The target was a nucleotidyltransferase domain-containing protein from Sphingobacteriales: MEARRKQILQWLKSILDKHLGNTYRAFVFGSQANFSNLKHADIDLGILSDMPITSIQLMQINDAIEELPMLYNIDIIDFNLVDAKFRSIALQNIEWI

The starting nanobody, numbered sequentially along its chain, was: EVQLVESGGGVVQPGGSLRLSCAASGFALSDYAMYWYRQAAGIERELIAAIISGGFPLYVDSVKGRFTISRDNSENTMYLQMNSLRAEDTGLYYCARLNFPGGERPRRNKELSWGQGTLVTVSS

Co-folded model of the target and the binder:
Amino acid sequence: MEARRKQILQWLKSILDKHLGNTYRAFVFGSQANFSNLKHADIDLGILSDMPITSIQLMQINDAIEELPMLYNIDIIDFNLVDAKFRSIALQNIEWI
Amino acid sequence: EVQLVESGGGVVQPGGSLRLSCAASGFALSDYAMYWYRQAAGIERELIAAIISGGFPLYVDSVKGRFTISRDNSENTMYLQMNSLRAEDTGLYYCARLNFPGGERPRRNKELSWGQGTLVTVSS
């Protein structure tokens, strides 16, 4: 695991904690969860929470992420809003952050 | 014109403390993401701390708990309080600004403006 990737995930956690508090869990899923080392690939970040993320919260989180000095694109996926088939497939191989 | 001027570097023993300052002119610090980078001899500059939109601080693991980034918007100055300094903290410390205000897009080329650096030497 690259130290830079670990550091980026820790920063993402800090940003999520600020805007979502302590009532959520987050994880990397898709190709990045398998350490398929794609230096310029997107990171898919899934969120599990009791309530769906508000549009204001999502905007604030995305704005903060854009201020990180990195080349990764981060896709935030609210798992309250995905269908059951997508949910079951995505959760097969995840990395909790 | 954008200017960033670091100060406060010096020589200190392990376990000591220093406070770095970054005086900004030509823009309001509160409108931009701001960073501290350091560069040890022979390696690339590394990010160590940031203040992003809303004044939210971020740190790399190697300095978390020992360093504190802050800013004083009335003085237009960013600070790095460095405690429990170690030999591996030796290097040139730069402040930097993201060239786009917070909340603006696009950011595919994340160009930074840099200060001149201030030298920190931690010697045993």
């Amino acid at each position: 695991m690259e130290a830079r990737r670990k550091q980026i995930l820790q920063w993402l956690k800090s940003i999520l904690d600020k805007h979502l508090g302590n009532t959520y869990r987050a994880f990397v899923f898709g190709s990045q969860a398998n350490f398929s080392n794609l230096k310029h690939a997107d990171i898919d970040l899934g969120i599990l929470s009791d309530m769906p993320i508000t549009s204001i919260q999502l905007m604030q989180i995305n704005d903060a992420i854009e201020e990180l000095p990195m080349l990764y694109n981060i896709d935030i996926i609210d798992f309250n809003l995905v269908d059951a088939k997508f949910r079951s497939i995505a959760l097969q191989n995840i990395e909790w952050i | 014109e954008v200017q960033l001027v670091e100060s406060g570097g010096g020589v200190v023993q392990p376990g000591g403390s220093l406070r770095l300052s970054c005086a900004a002119s030509g823009f309001a610090l509160s409108d931009y993401a701001m960073y501290w980078y350091r560069q040890a001899a022979g390696i690339e500059r590394e990010l160590i701390a940031a203040i992003i939109s809303g004044g939210f601080p971020l740190y790399v693991d190697s300095v978390k708990g020992r360093f504190t980034i802050s800013r004083d918007n009335s003085e237009n100055t960013m600070y790095l309080q460095m405690n429990s300094l170690r030999a591996e903290d030796t290097g040139l410390y730069y402040c930097a600004r993201l060239n786009f205000p917070g909340g603006e897009r696009p950011r595919r080329n994340k160009e930074l403006s840099w200060g001149q650096g201030t030298l920190v030497t931690v010697s045993s």

All structures and outcomes were computed rather than measured, with each effect judged by comparing predicted interfaces.

The first trial made the replacement Arg105His in the binder's CDR3, where the arginine only grazed the target's Asn62 and Glu66. Predicted affinity was essentially unchanged, and the starting design remained the running best. The histidine rested against Glu66, but this closer contact apparently added little.

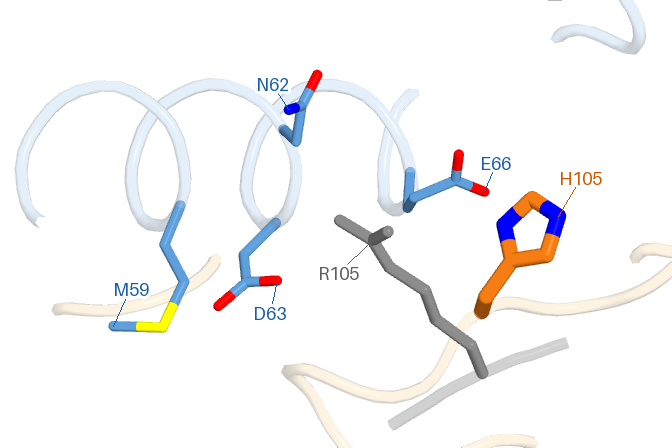
Arg105His is shown with the old side chain in gray, the new one in orange and target residues Met59, Asn62, Asp63 and Glu66 in blue. Each close-up shows one of several predicted models, with close polar atoms joined by dashes; some don't hold up in repeat predictions, and the text doesn't count them.

The second trial combined Gly103Tyr and Arg105Val in CDR3. Gly103 had brushed the target's Asp63 and Glu67, as Arg105 had Asn62 and Glu66. The pair was predicted to be tolerated, without benefit, and was not kept. Tyr103 just reached Glu66, Val105 made no consistent contact, and the binder's Arg107 gained a salt bridge to Glu66. These shifts may have offset one another or simply mattered little.

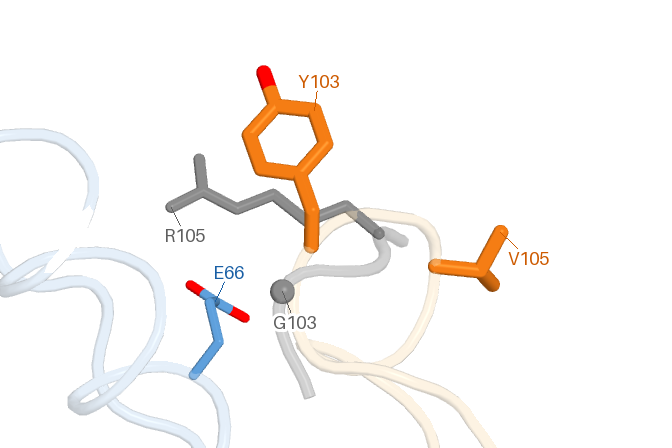
Gly103Tyr and Arg105Val are shown with target Glu66, the old binder overlaid on the new pose.

The third trial paired Tyr35Glu in CDR1 with Arg105Asn at the lightly engaged CDR3 position. Tyr35 had hydrogen-bonded to the backbone of the target's Glu67 and lain against Pro69, where a helix gave way to a loop. The modelled interface deteriorated sharply, and both replacements were dropped. The variant could not be placed reliably on the target. Exchanging an aromatic ring for a negative charge near an acidic helix was the likelier cause, although the trial did not separate the two replacements.

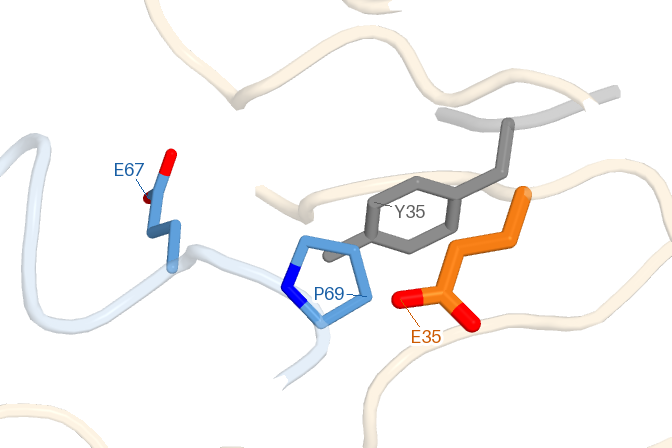
Tyr35Glu is shown with target residues Glu67 and Pro69.

Next came Ile52Asn in CDR2 with Gly103Arg in CDR3. Ile52 had nestled against the target's helical residues Ile15, Ala64 and Glu67, whereas Gly103 only skimmed Asp63 and Glu67. The combination was predicted to diminish binding and was set aside. No dependable binding geometry emerged. A polar amide would plausibly suit the largely nonpolar surroundings of position 52 poorly, but the new arginine may also have contributed.

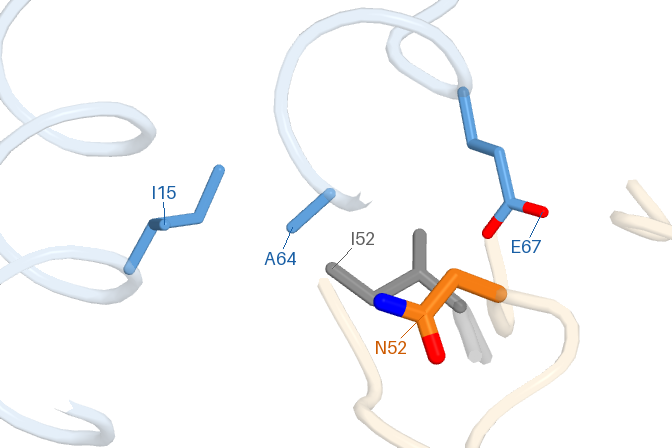
Ile52Asn is shown with target residues Ile15, Ala64 and Glu67.

Ile52Asp then altered the same contact with the target's Ile15, Ala64 and Glu67 on its own. Predicted affinity decreased, so isoleucine stayed. The aspartate still touched Glu67 but brought one negative charge close to another. Elsewhere, the binder's Phe56 lost contact with Ile15, while its Lys110 gained contact with target Glu66. Charge repulsion and the loss of nonpolar packing probably both counted against the variant.

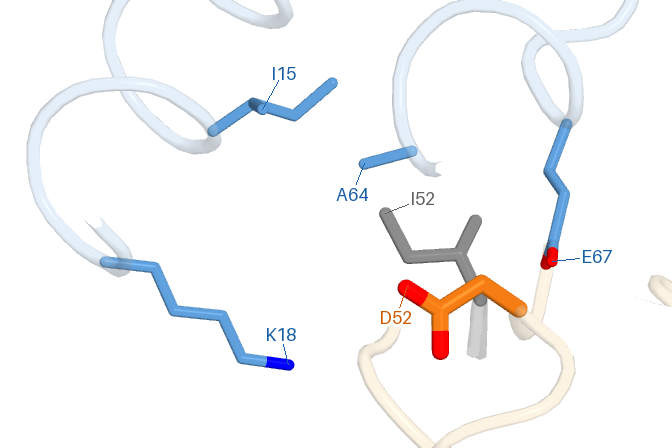
Ile52Asp is shown with target residues Ile15, Lys18, Ala64 and Glu67.

The sixth trial, Ile52Leu, exchanged the side chain lying against the target's Ile15, Ala64 and Glu67 for its isomer. The modelled interface improved, and this variant became the running best. Leu52 retained the contacts with Ala64 and Glu67 but not Ile15, so the contacts alone did not explain the gain. Leucine branches one carbon farther from the backbone than isoleucine, and that shape may have fitted more comfortably while keeping the site hydrophobic.

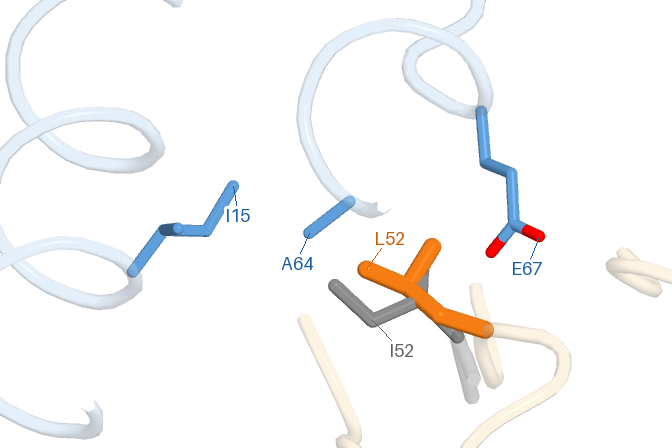
Ile52Leu is shown with target residues Ile15, Ala64 and Glu67.

With Leu52 in place, Ser53Glu changed the neighbouring CDR2 residue. The serine had hydrogen-bonded to the target's Glu67 through both its backbone and its hydroxyl group. The replacement was expected to reduce affinity and was not retained. The backbone bond survived, but a carboxylate now stood near Glu67 in place of a hydrogen-bond donor. That exchange seemingly outweighed a hydrogen bond gained between binder Asp61 and target Gln10, as well as new packing of binder Lys110 against target Met70 and Leu71.

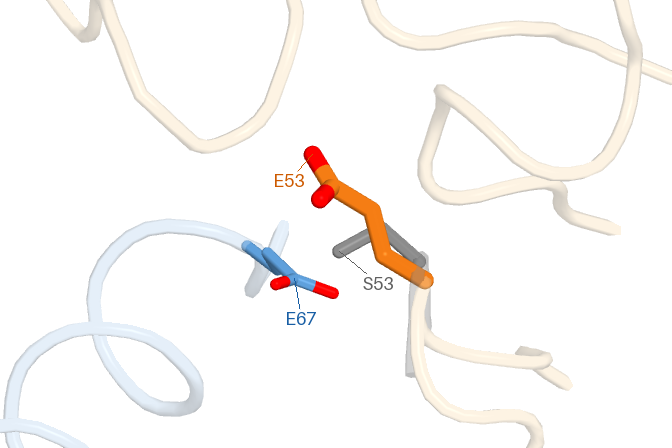
Ser53Glu is shown with target residue Glu67.

Tyr35Lys replaced the CDR1 tyrosine that bonded to the backbone of target Glu67 and leaned on Pro69. It was predicted to be severely damaging, and the tyrosine was kept. The model found no convincing arrangement for the complex. Since variants bearing either charge at position 35 had fared badly, the site probably depended on the tyrosine's combination of a flat ring and a well-placed hydroxyl group.

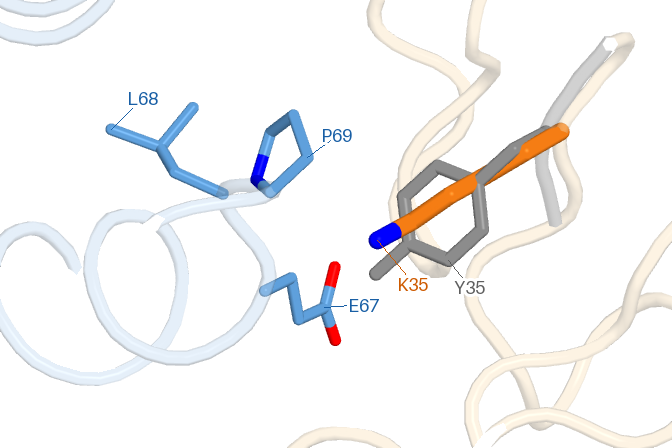
Tyr35Lys is shown with target residues Glu67, Leu68 and Pro69.

In the ninth trial, Gly102His added a side chain to a CDR3 position in marginal contact with the target's Glu67. The modelled interface neither improved nor deteriorated appreciably, and the running best stood. His102 settled against target Asp63, which suggested that there was room for a ring here but little to gain from it.

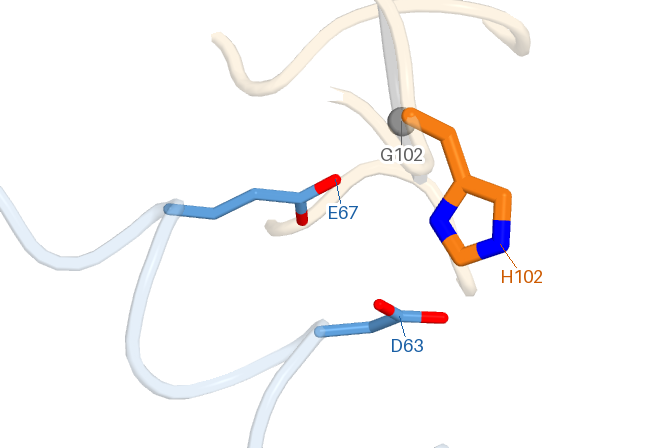
Gly102His is shown with target residues Asp63 and Glu67.

Leu52Lys put a positive charge where leucine had met the target's Ala64 and Glu67. Predicted affinity decreased steeply, and Leu52 was retained. Although a lysine might in principle have paired with Glu67, the prediction gave no trustworthy placement of the binder. Together with the aspartate result, this suggested that position 52 needed nonpolar packing, which even a glutamate can offer through its methylene groups.

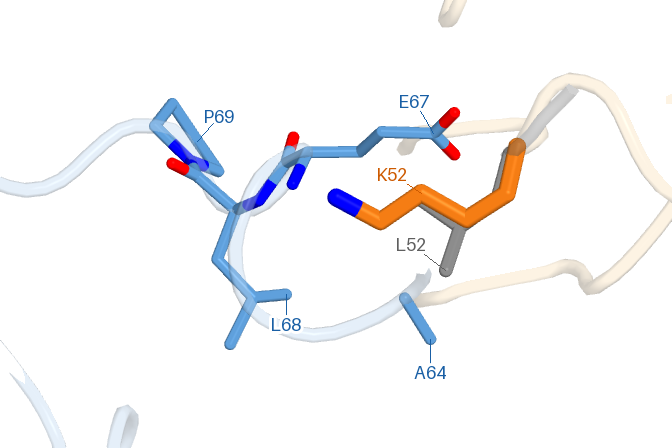
Leu52Lys is shown with target residues Ala64, Glu67, Leu68 and Pro69, the variant overlaid on the earlier design's pose.

Arg105Lys exchanged one basic residue for another in CDR3. In the running best, the arginine lay against the target's Glu66. The replacement left predicted affinity about level and was not adopted. Lys105 had no persistent contact with the target, while the binder's Pro106 came to rest on Glu66. As with histidine and valine at this position, the arginine appeared dispensable.

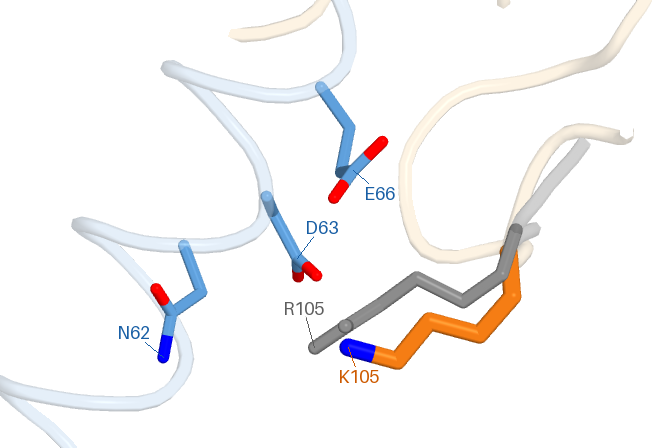
Arg105Lys is shown with target residues Asn62, Asp63 and Glu66.

The twelfth trial joined Ala33Val in CDR1 with Phe56Leu in CDR2. Ala33 had touched the target's Glu67, and Phe56 had covered Ser14, Ile15 and Lys18 along a target helix. The pair was predicted to be tolerated but offered no advantage, so it was not carried forward. Both new side chains kept their predecessors' partners. The binder's Leu52 gained contact with Ile15 and its Gly54 backbone hydrogen-bonded to Lys18, while its Leu98 lost contact with Glu67. Small adjustments apparently absorbed these modest changes in hydrophobic size.

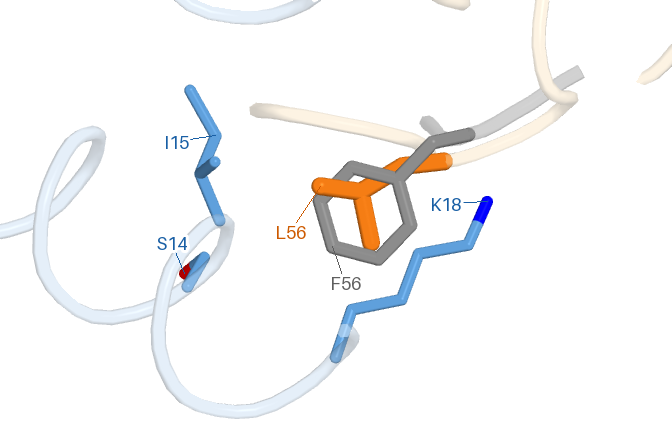
Phe56Leu is shown with target residues Ser14, Ile15 and Lys18.

Pro106Tyr replaced a CDR3 proline that made only glancing contact with the target's Glu66. It was expected to have little effect on affinity, and the proline stayed. The tyrosine likewise only grazed Glu66, so its larger ring seemed to find no useful surface.

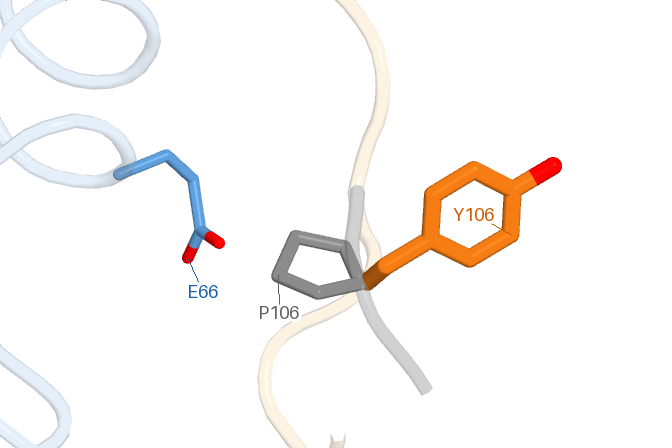
Pro106Tyr is shown with target residue Glu66.

Gly54Asp and Tyr59Thr were then made together in CDR2. Gly54 had no stable contact with the target, and Tyr59 hydrogen-bonded through its backbone to target Trp11. The pair was predicted to boost binding, and both replacements joined Leu52 in the running best. Asp54 formed a salt bridge with the target's Lys18, while Thr59 preserved the backbone bond, which did not require an aromatic side chain. In addition, binder Val60 gained contact with Trp11, and binder Asp61 a hydrogen bond to target Gln10. The new charge pair was a plausible source of the gain, but neither replacement was tested alone, so the credit could not be assigned.

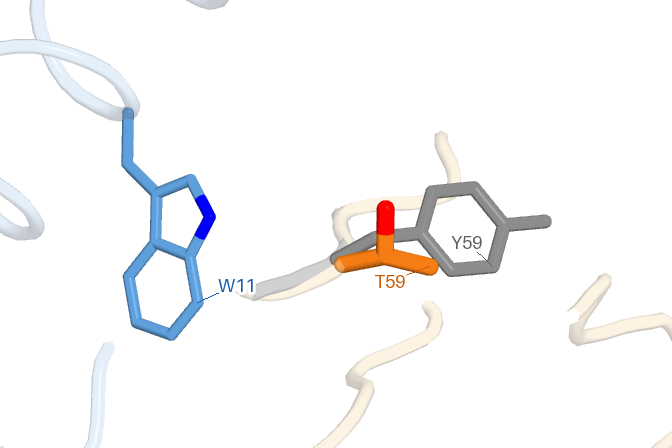
Tyr59Thr is shown with target residue Trp11.

The fifteenth trial combined Ser53Tyr in CDR2 with Pro106Lys in CDR3. Ser53 had held the target's Glu67 by backbone and side-chain hydrogen bonds, while Pro106 scarcely reached Glu66. The modelled interface deteriorated, and neither replacement was kept. Tyr53 preserved only the backbone bond, and Lys106 found no regular partner. The binder gained contacts from Ala50 to target Trp11 and from Lys110 to target Pro69 and Leu71, but lost that between Phe56 and target Ile15. Loss of the serine's side-chain bond, shared with Ser53Glu, was a likely cause, though an effect of Pro106Lys could not be excluded.

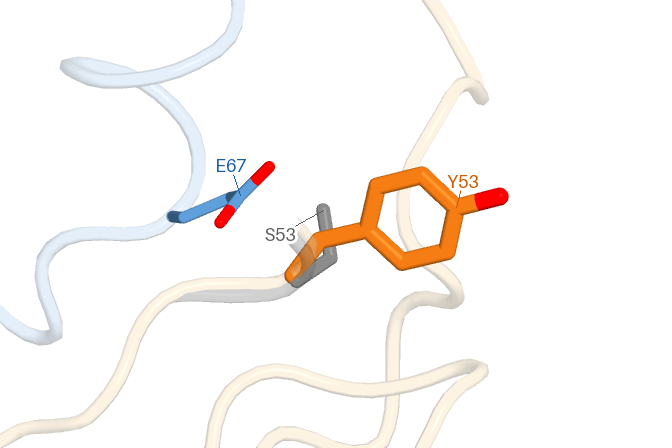
Ser53Tyr is shown with target residue Glu67.

Ala33Met and Phe56Met placed methionine at both the CDR1 contact with target Glu67 and the CDR2 contact with target Ser14, Ile15 and Lys18. Together they were expected to reduce affinity greatly, and they were discarded. The complex was too uncertain for its contacts to be read. Crowding at position 33, poorer packing at position 56, or both could have been responsible.

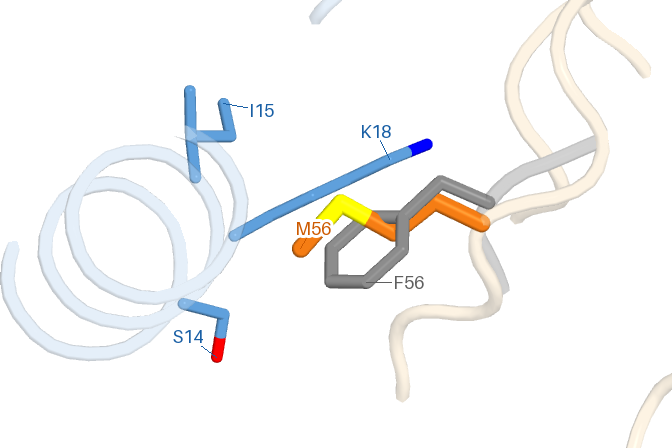
Phe56Met is shown with target residues Ser14, Ile15 and Lys18.

Ala33Tyr, made alone, put an aromatic side chain where a methyl group had met the target's Glu67. Predicted affinity decreased markedly, leaving the running best as it was. The binder adopted no well-defined position on the target. Given that valine had been accommodated here alongside Phe56Leu, tyrosine probably exceeded the available space.

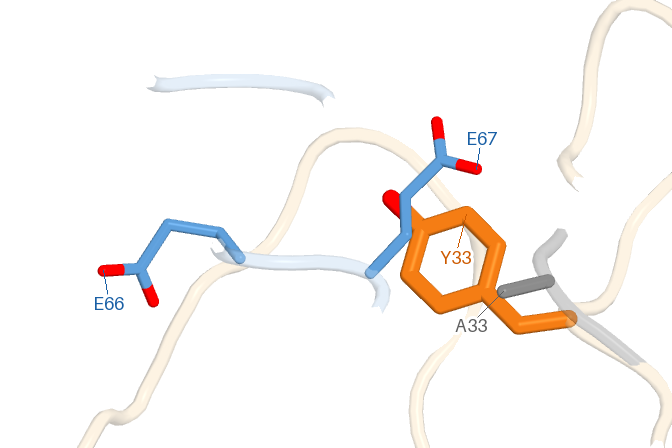
Ala33Tyr is shown with target residues Glu66 and Glu67.

Ala33Lys replaced the same alanine, next to the target's Glu67, with a long, positively charged residue. It was predicted to diminish binding substantially, and alanine was retained. Again there was no reliable model of the complex. A complementary charge did not rescue a large side chain, which pointed to size as the main constraint at position 33.

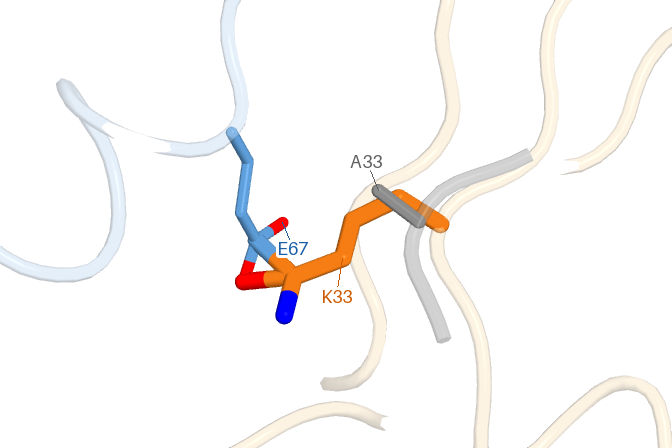
Ala33Lys is shown with target residue Glu67.

The best design overall carried Ile52Leu, Gly54Asp and Tyr59Thr. Its modelled interface was greatly improved over that of the starting nanobody and was predicted with moderate confidence. Its sequence was: EVQLVESGGGVVQPGGSLRLSCAASGFALSDYAMYWYRQAAGIERELIAAILSDGFPLTVDSVKGRFTISRDNSENTMYLQMNSLRAEDTGLYYCARLNFPGGERPRRNKELSWGQGTLVTVSS

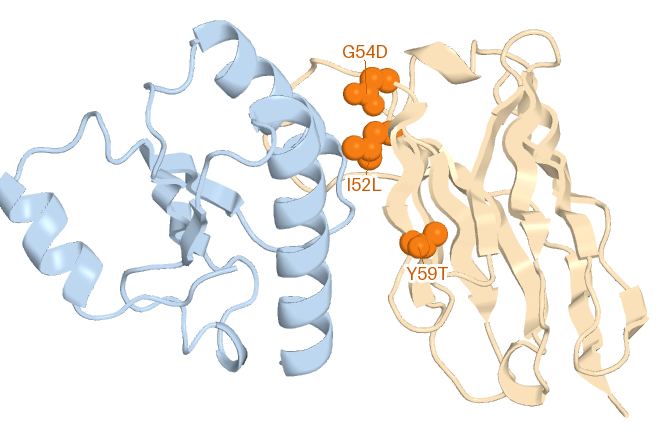
The final complex is shown with the target in pale blue, the binder in pale orange and the side chains that differ from the start as orange spheres.

Taken together, the predictions favored a binder that fitted closely around the target's Glu67 with uncharged side chains. This meant a small residue at binder position 33, tyrosine at 35 to reach the Glu67 backbone and Pro69, a hydrophobic residue at 52, preferably leucine, and serine at 53 to hydrogen-bond to Glu67. Along the target helix bearing Ile15 and Lys18, the predictions accommodated phenylalanine at binder position 56, or leucine in the company of Val33, and favored Asp54, opposite Lys18, in combination with Thr59. The binder's Leu47, Leu58 and Val60 surrounded target Trp11, its Asp61 bonded to Gln7 and Gln10, its Leu98 touched Glu67, and its Lys110 bonded to the backbone of Glu66 and Leu68, although none of these binder positions was varied.

Binder positions 102, 103, 105 and 106 accepted several replacements without predicted gain. The changes to avoid, according to the predictions, were bulk at position 33, loss of the tyrosine at 35 or the serine at 53, and charge of either sign at 52. The nearness of an acidic target residue was a poor guide on its own, since lysine was predicted to be severely damaging at positions 33, 35 and 52, all of which bordered Glu67.